# Fitting an antibody to the helices and loops of a cytochrome c

How can a binder grip a surface with almost no charge? This site on cytochrome c from an Anaerolineales bacterium offered small hydroxyl groups, exposed backbone, proline rings and scattered hydrophobic side chains. An antibody Fv had to cover the nonpolar parts while finding partners for the polar ones. All structures and outcomes described here came from model predictions rather than experiments.

Target sequence: MEALVIVDEVVTFDAWAAEQQALAAIQTPEGLGKQLATANGCTGCHSITSSPLPSAPTWFGLFGSQVELADGSVVTADEAFIKESILDPKAKEVKGYSPTIMPPYELSDEEIANITAFIASLK

Starting Fv: VH: QVQLQQSGAELVRPGTSVKISCKASGYDFAKHFMGWVKQRPGHGLEWIGDILPGYGVINYNEKFKGKATLTADTSSSTAYMQLSSLTSEDSAVYFCATRVKFNAYWGQGTTLTVSS VL: DIQMTQSSSSFSVSLGDRTTITCKASEDILGFLAWFQQKPGNAPRLLISGAVLLATGVPSRFSGSGSGKDYTLSITSLQTEDVATYYCQQEASPPFTFGGGTKLEIK

Folding the sequences together gives this model.
């Protein structure tokens, strides 16, 4: 007996169905954003929970919130703010955090929209 | 092609220090975290810490604070881990690893033997 | 710190079988989970990132699933080259801890 294939039609269908569900999950903007955050190492600095890290602002509850900048002004963390932070982290320095520790990333508009959708889901 | 090449095996005495290197090529070294992993026989994989070479961010597993010191030289695309006050418990294989896009790349491993 | 538990340290399966390896996190890691394969004398190899995304060059008989705290690596139609130790790693928050590993053997 060299190899025993014990996959029947029911087991094969279940495996296929699980794979299709997994593929569908990563095709959503949030799912693609999660994969991009993983690929770019964002969680090395940014918390994705209410428990903060000292390196960068948490993403939990960030989208739509009021963010105080180092110059004392307050901005809304909207899509434009997230995009600017990714492309040019030094443009608006968040109070209490150094922008020099975040690399500028070269991501497409679609990729940024996906990461933003993921960040927005963290509430 | 992304490659990580680590320095060779070390045989050292207890109480000394050693510095392991990991030379990177094929990607933007400064913008990707370089992680370090310890593997002792029978103990699986232990995450030591990581460093973002161009930006000075370093994360340590609390277990390795004071034992491991992570540095990087962006001009040579080389990450370093110094292990201090060596004991027999530091005898292990040590890996460097990084994530680039949707893949992971690992060095070949550096075997450290601490013996009297 | 987030603890990662792989409850089975080893088990034996037949060639061609389907098998699953489980990994449990001590807190919600939101799908920030990787699976690695390691053969003796080699560095680990990434199989799955983000809980579900198959890494380039990994055979399609590998798949990942799960959410929250509970994650699964599935291998269908097991091959002889799949004999290895499998580790999960959470990528949600440093320290990025590994599970204890699950050694897969062919009987």
């Amino acid at each position: 007996m060299e190899a025993l294939v014990i996959v029947d039609e029911v087991v094969t269908f279940d495996a296929w169905a699980a794979e299709q569900q997994a593929l569908a999950a990563i095709q959503t903007p949030e799912g693609l954003g999660k994969q991009l955050a993983t690929a770019n190492g964002c969680t090395g600095c940014h918390s994705i929970t209410s428990s903060p890290l000292p390196s960068a602002p948490t993403w939990f509850g960030l989208f739509g919130s009021q963010v105080e900048l180092a110059d004392g002004s307050v901005v809304t963390a909207d899509e434009a703010f997230i995009k600017e932070s990714i492309l040019d982290p030094k443009a608006k320095e968040v109070k209490g955090y150094s922008p020099t520790i975040m690399p500028p990333y070269e991501l497409s508009d679609e990729e940024i929209a996906n990461i933003t959708a993921f960040i927005a889901s963290l509430k | 092609q992304v490659q990580l090449q680590q320095s060779g095996a070390e045989l050292v005495r207890p109480g000394t220090s050693v510095k392991i290197s990991c030379k990177a090529s094929g990607y933007d070294f400064a913008k990707h975290f370089m992680g370090w992993v310890k593997q002792r026989p029978g103990h699986g994989l232990e995450w030591i810490g990581d460093i973002l070479p161009g930006y000075g961010v370093i994360n340590y597993n609390e277990k390795f604070k004071g034992k491991a010191t992570l540095t990087a030289d962006t001009s040579s695309s080389t990450a370093y881990m110094q292990l201090s006050s060596l004991t027999s418990e530091d005898s292990a294989v040590y890996f460097c690893a990084t994530r680039v896009k949707f893949n992971a790349y690992w060095g070949q491993g550096t075997t450290l033997t601490v013996s009297s | 710190d987030i603890q990662m538990t792989q409850s089975s340290s080893s088990f034996s399966v037949s060639l061609g079988d389907r098998t699953t390896i489980t990994c449990k996190a001590s807190e919600d890691i939101l799908g920030f989970l990787a699976w690695f394969q390691q053969k003796p004398g080699n560095a680990p190899r990434l199989l799955i990132s983000g809980a579900v995304l198959l890494a380039t060059g990994v055979p399609s008989r590998f798949s990942g699933s799960g959410s929250g705290k509970d994650y699964t690596l599935s291998i269908t139609s097991l091959q002889t080259e799949d004999v290895a130790t499998y580790y999960c790693q959470q990528e949600a928050s440093p320290p990025f801890t590994f599970g204890g590993g699950t050694k897969l053997e062919i009987k």

Numbering is sequential along each chain. Binder residues are marked HC (heavy chain) or LC (light chain), and unmarked residues belong to the target. Each mutant was made from, and compared with, the best design so far, called the incumbent.

## The T38 helix and the serine-bearing loop

Following HC F102L and LC E91Y, the complex was predicted to be more stable, and both mutations were kept. In CDR-H3, the phenylalanine had rested on Q35 and A39, whereas leucine lay against T38 and A39. In CDR-L3, tyrosine preserved the backbone hydrogen bond to T43 and both packed against and hydrogen-bonded to T38, which HC R99 now also touched. Enclosing the threonine's methyl while pairing its hydroxyl plausibly helped, though neither mutation could be credited alone.

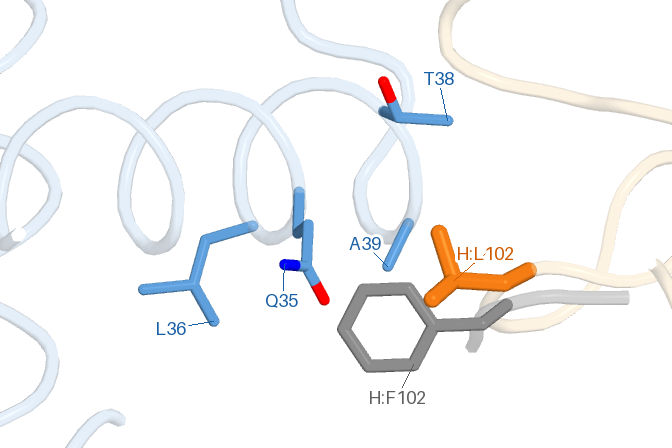
HC F102L near Q35, T38 and A39, with the old side chain in gray, the new one in orange and target residues in blue. Dashes in these pictures mark polar contacts in a single prediction; the text goes by what most predictions agree on, which may be fewer bonds.

LC S93R was evaluated next. This mutant was predicted to bind more strongly and became the incumbent. The short CDR-L3 serine had only grazed L53. Arginine reached along the target loop, hydrogen-bonding to S47, S51 and the backbone of S51 and P52, and packing against S51 and L53. Its guanidinium group carries several donors, which probably suited this cluster of oxygen atoms.

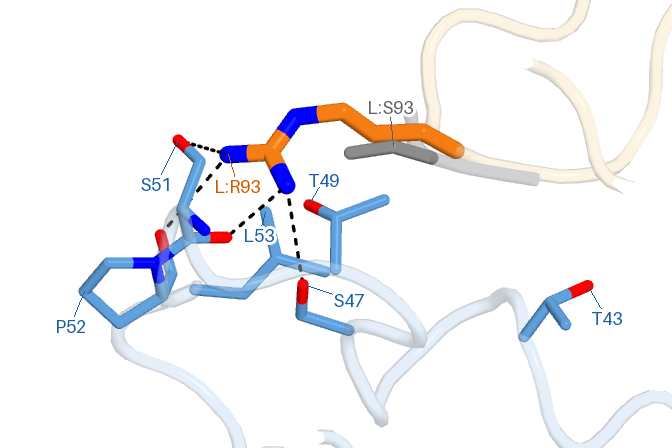
LC S93R beside S47, S51, P52 and L53.

## The proline-rich loop and the patch around I48

With HC Y55S, predicted binding worsened, and the incumbent stayed. The CDR-H2 tyrosine had covered P103 and P104, but serine merely brushed I101, and HC V57 lost its hold on I101. Aromatic faces pack well against proline rings, so the missing ring was a likely cause.

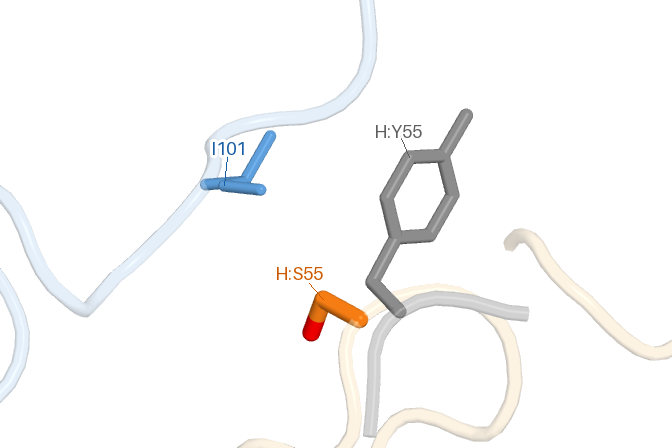
HC Y55S near I101, with the old binder laid onto the new pose.

According to the model, HC K101M with LC F32R likely diminished binding greatly, and the pair was dropped. The CDR-H3 lysine had hardly touched A39, whereas the CDR-L1 phenylalanine had nestled among K34, A37, T43, I48 and F118. No reliable pose emerged for the mutant. Placing a charge in that largely nonpolar patch, beside a lysine, was the likelier problem, but the mutations were not separated.

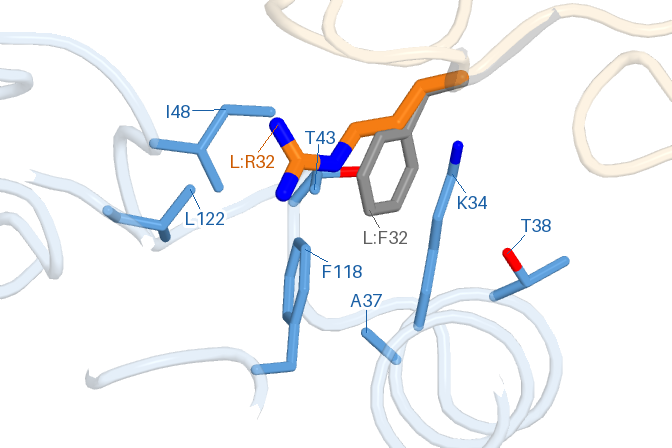
LC F32R among K34, A37, T43, I48 and F118, with the mutant laid onto the earlier design's pose.

The LC R93Y mutant's predicted affinity decreased, so arginine remained. Tyrosine packed against S47, S51 and L53 and retained the bond to the P52 backbone, but the bonds to both serines disappeared. One hydroxyl apparently could not replace several guanidinium donors.

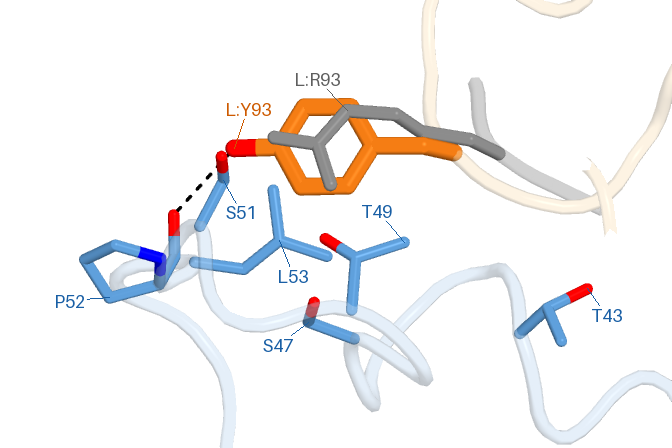
LC R93Y beside S47, S51, P52 and L53.

Following LC F32R and LC Y91T, the modelled complex was far less stable, and neither was kept. The pair removed both the ring in the I48 patch and the tyrosine that engaged T38, and again the model could not place the binder with confidence. The recurrence cast suspicion on LC F32R, although losing the tyrosine could also have contributed.

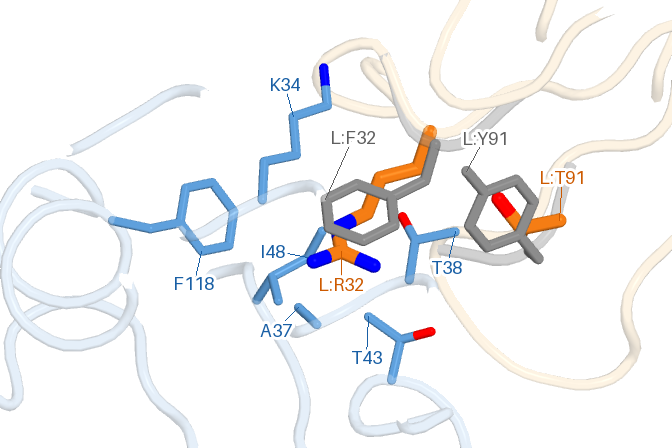
LC F32R and LC Y91T near K34, T38, T43, I48 and F118, with the mutant laid onto the earlier design's pose.

## Light-chain loops facing G44 and I48

When LC F96R was evaluated, it was predicted to bind more strongly than the incumbent and replaced it. The CDR-L3 phenylalanine had lain against G44, yet arginine made no persistent target contact. Elsewhere, LC P94 picked up L53 and LC V52 released A22. These small shifts did not explain the gain.

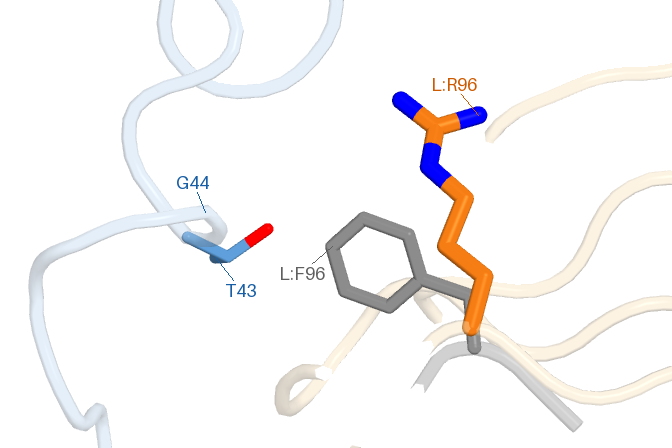
LC F96R near T43 and G44.

For HC K101R with LC A92V, predicted binding worsened sharply, and both were discarded. The new arginine only skimmed A39, as lysine had. Valine packed on I48, where alanine had lightly touched T43 and I48, but neighboring LC R93 lost its bonds to S47 and S51. The branched side chain may have displaced CDR-L3, though its effect was not isolated.

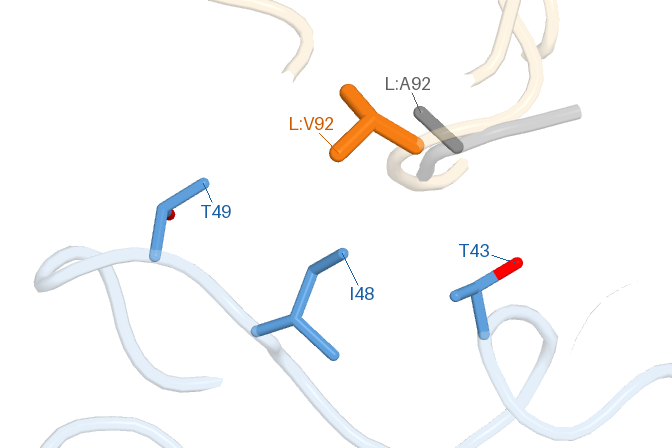
LC A92V near T43, I48 and T49.

The model indicated that LC L30W likely weakened binding greatly, so leucine stayed. It had packed on I48 while its backbone hydrogen-bonded to K34. Tryptophan kept I48 and reached F60 and L122, but the K34 bond vanished, as did those from LC R93 to the S47 and S51 side chains. The added hydrophobic contact seemed to come at the cost of polar alignment.

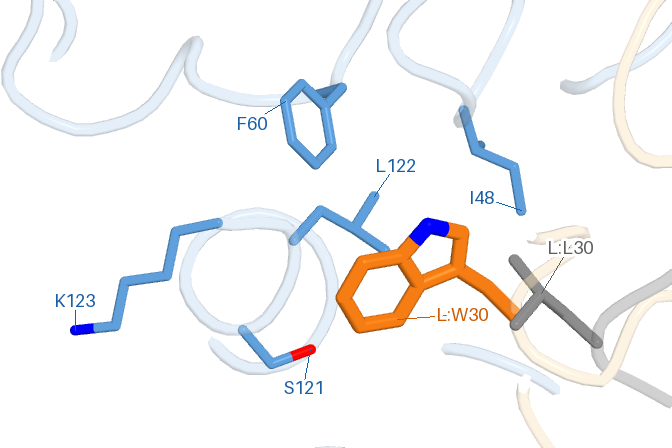
LC L30W near I48, F60 and L122.

## Packing around C45, P103 and F118

The predicted affinity of the HC F33L and HC Y55H double mutant fell steeply, and it was set aside. In CDR-H1, leucine touched G41 and G44 instead of G44 and C45. Histidine retained only P103 from the tyrosine's contacts with I101, M102 and P103. HC K31 also lost its packing on P103 and its bond to the P104 backbone. Shrinking both side chains probably loosened this face, in unknown shares.

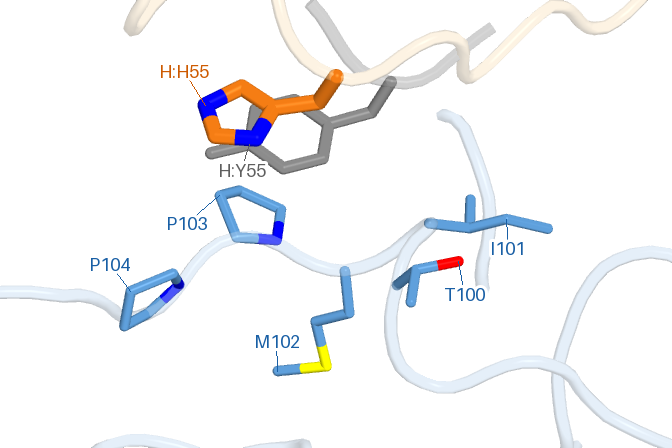
HC Y55H beside I101, M102, P103 and P104.

Following HC L52F, the complex was predicted to be much less stable, and the incumbent held. The CDR-H2 leucine had sat against P103, whereas phenylalanine only glanced off N40, G41, P103 and Y105. HC K31 lost its grip on P103 and P104, and HC F33 left G44. The rigid ring probably fitted poorly and disturbed its neighbors.

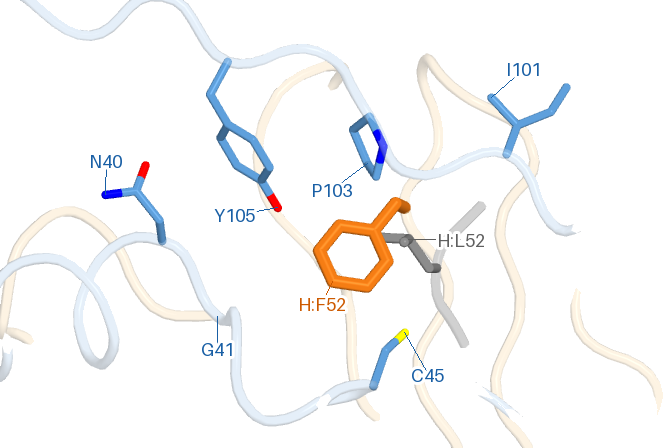
HC L52F near N40, G41, P103 and Y105.

On evaluation, LC F32W was predicted to bind far more weakly and was not adopted. Tryptophan touched everything phenylalanine had, plus T38. However, HC R99 lost T38, LC R93 lost its bond to S47, and LC P94 left G44. The larger ring appeared to crowd a patch that was already well filled.

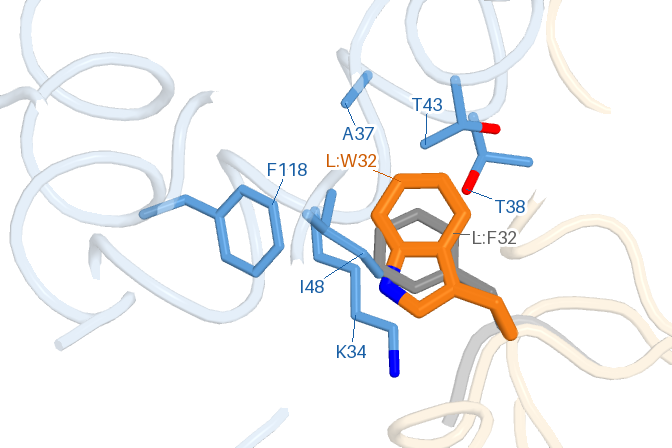
LC F32W among K34, A37, T38, T43, I48 and F118.

With HC L52M, predicted binding held about steady, and the incumbent was retained. Methionine packed on P103 just as leucine had. Together with the phenylalanine result, this suggested room for a medium-sized, flexible hydrophobe.

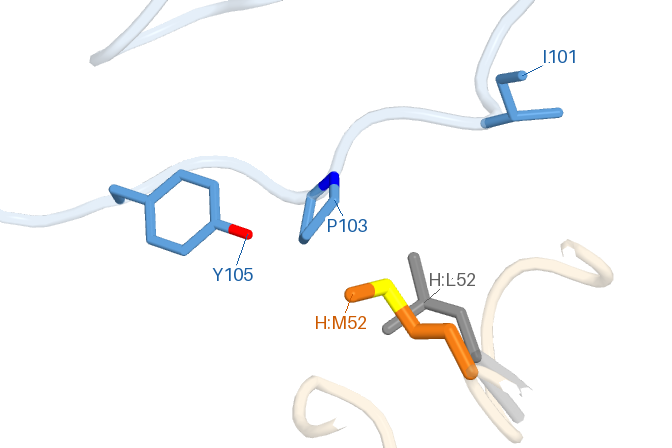
HC L52M near I101, P103 and Y105.

## Loop contacts and the edge beside K34

By the model's account, LC R93I likely diminished binding, so arginine stayed. Isoleucine packed only against T49 and offered no side-chain donor for the serines or the loop backbone. As with tyrosine, nonpolar contact seemed a poor substitute for the hydrogen-bond network.

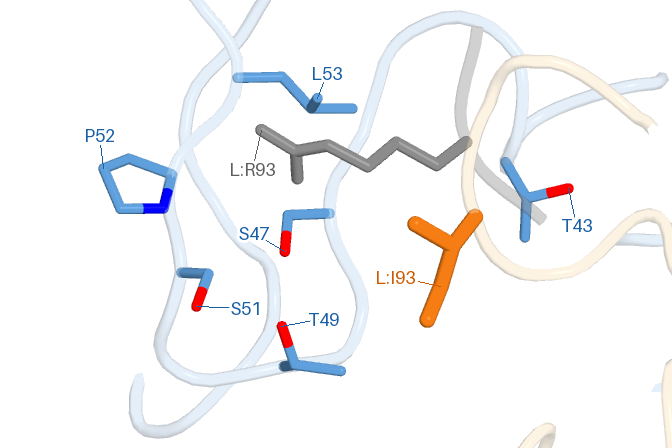
LC R93I near S47, T49, S51 and P52.

The HC F33A mutant's predicted affinity decreased greatly, and it was discarded. Phenylalanine had covered G44 and C45, while alanine made no lasting contact. HC K31 again let go of P103 and P104, and HC Y55 lost I101. Glycine leaves backbone exposed for a flat ring to lie on, and this ring probably also steadied the neighboring contacts.

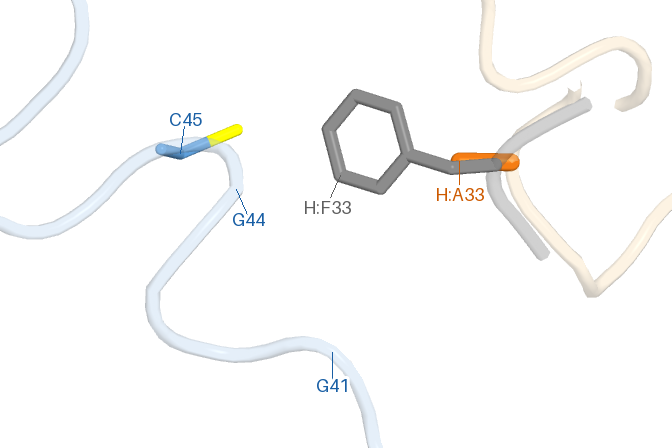
HC F33A near G41, G44 and C45.

Following LC G31N, the modelled complex was about equally stable, and the mutation was not carried forward. Glycine and asparagine both made only slight contact with K34, so the added amide apparently found no useful partner.

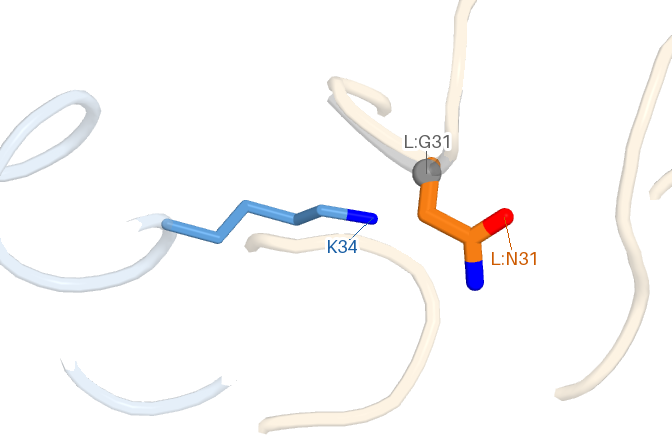
LC G31N beside K34.

## What the site asked of a binder

The best design carried HC F102L, LC E91Y, LC S93R and LC F96R. It was predicted to bind far better than the starting Fv, with a confidently modelled interface.

Final Fv: VH: QVQLQQSGAELVRPGTSVKISCKASGYDFAKHFMGWVKQRPGHGLEWIGDILPGYGVINYNEKFKGKATLTADTSSSTAYMQLSSLTSEDSAVYFCATRVKLNAYWGQGTTLTVSS VL: DIQMTQSSSSFSVSLGDRTTITCKASEDILGFLAWFQQKPGNAPRLLISGAVLLATGVPSRFSGSGSGKDYTLSITSLQTEDVATYYCQQYARPPRTFGGGTKLEIK

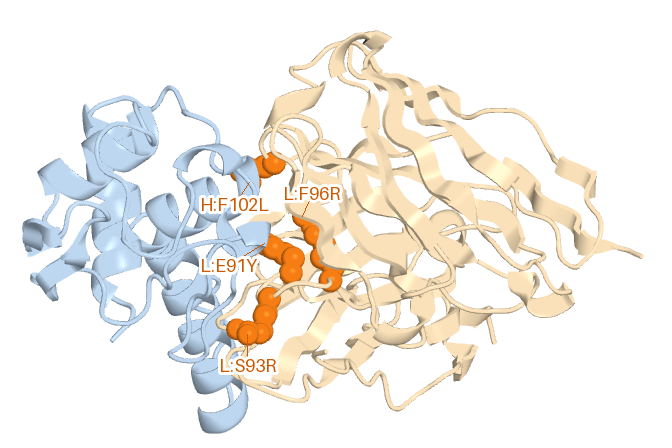
The whole final complex, with the target in pale blue, the binder in pale orange and side chains that differ from the start as orange spheres.

On the heavy chain, the predictions favored aromatic rings at HC F33, over G44 and C45, and at HC Y55, along I101 to P103. Leucine or methionine suited HC 52 against P103. On the light chain, they favored phenylalanine at LC 32 in the patch around I48 and F118, leucine at LC 30, and the long, donor-rich arginine at LC 93 for the S47 to L53 loop. HC L102 and LC Y91 were favored as a pair around T38, and LC R96 for reasons the contacts left unclear.

The predictions argued against trimming the heavy-chain rings, putting bulkier rings at HC 52, LC 30 or LC 32, and probably introducing charge at LC 32. Touching more target residues was not enough: mutants that added packing while breaking the hydrogen bonds of LC R93 or HC K31 were predicted to bind worse.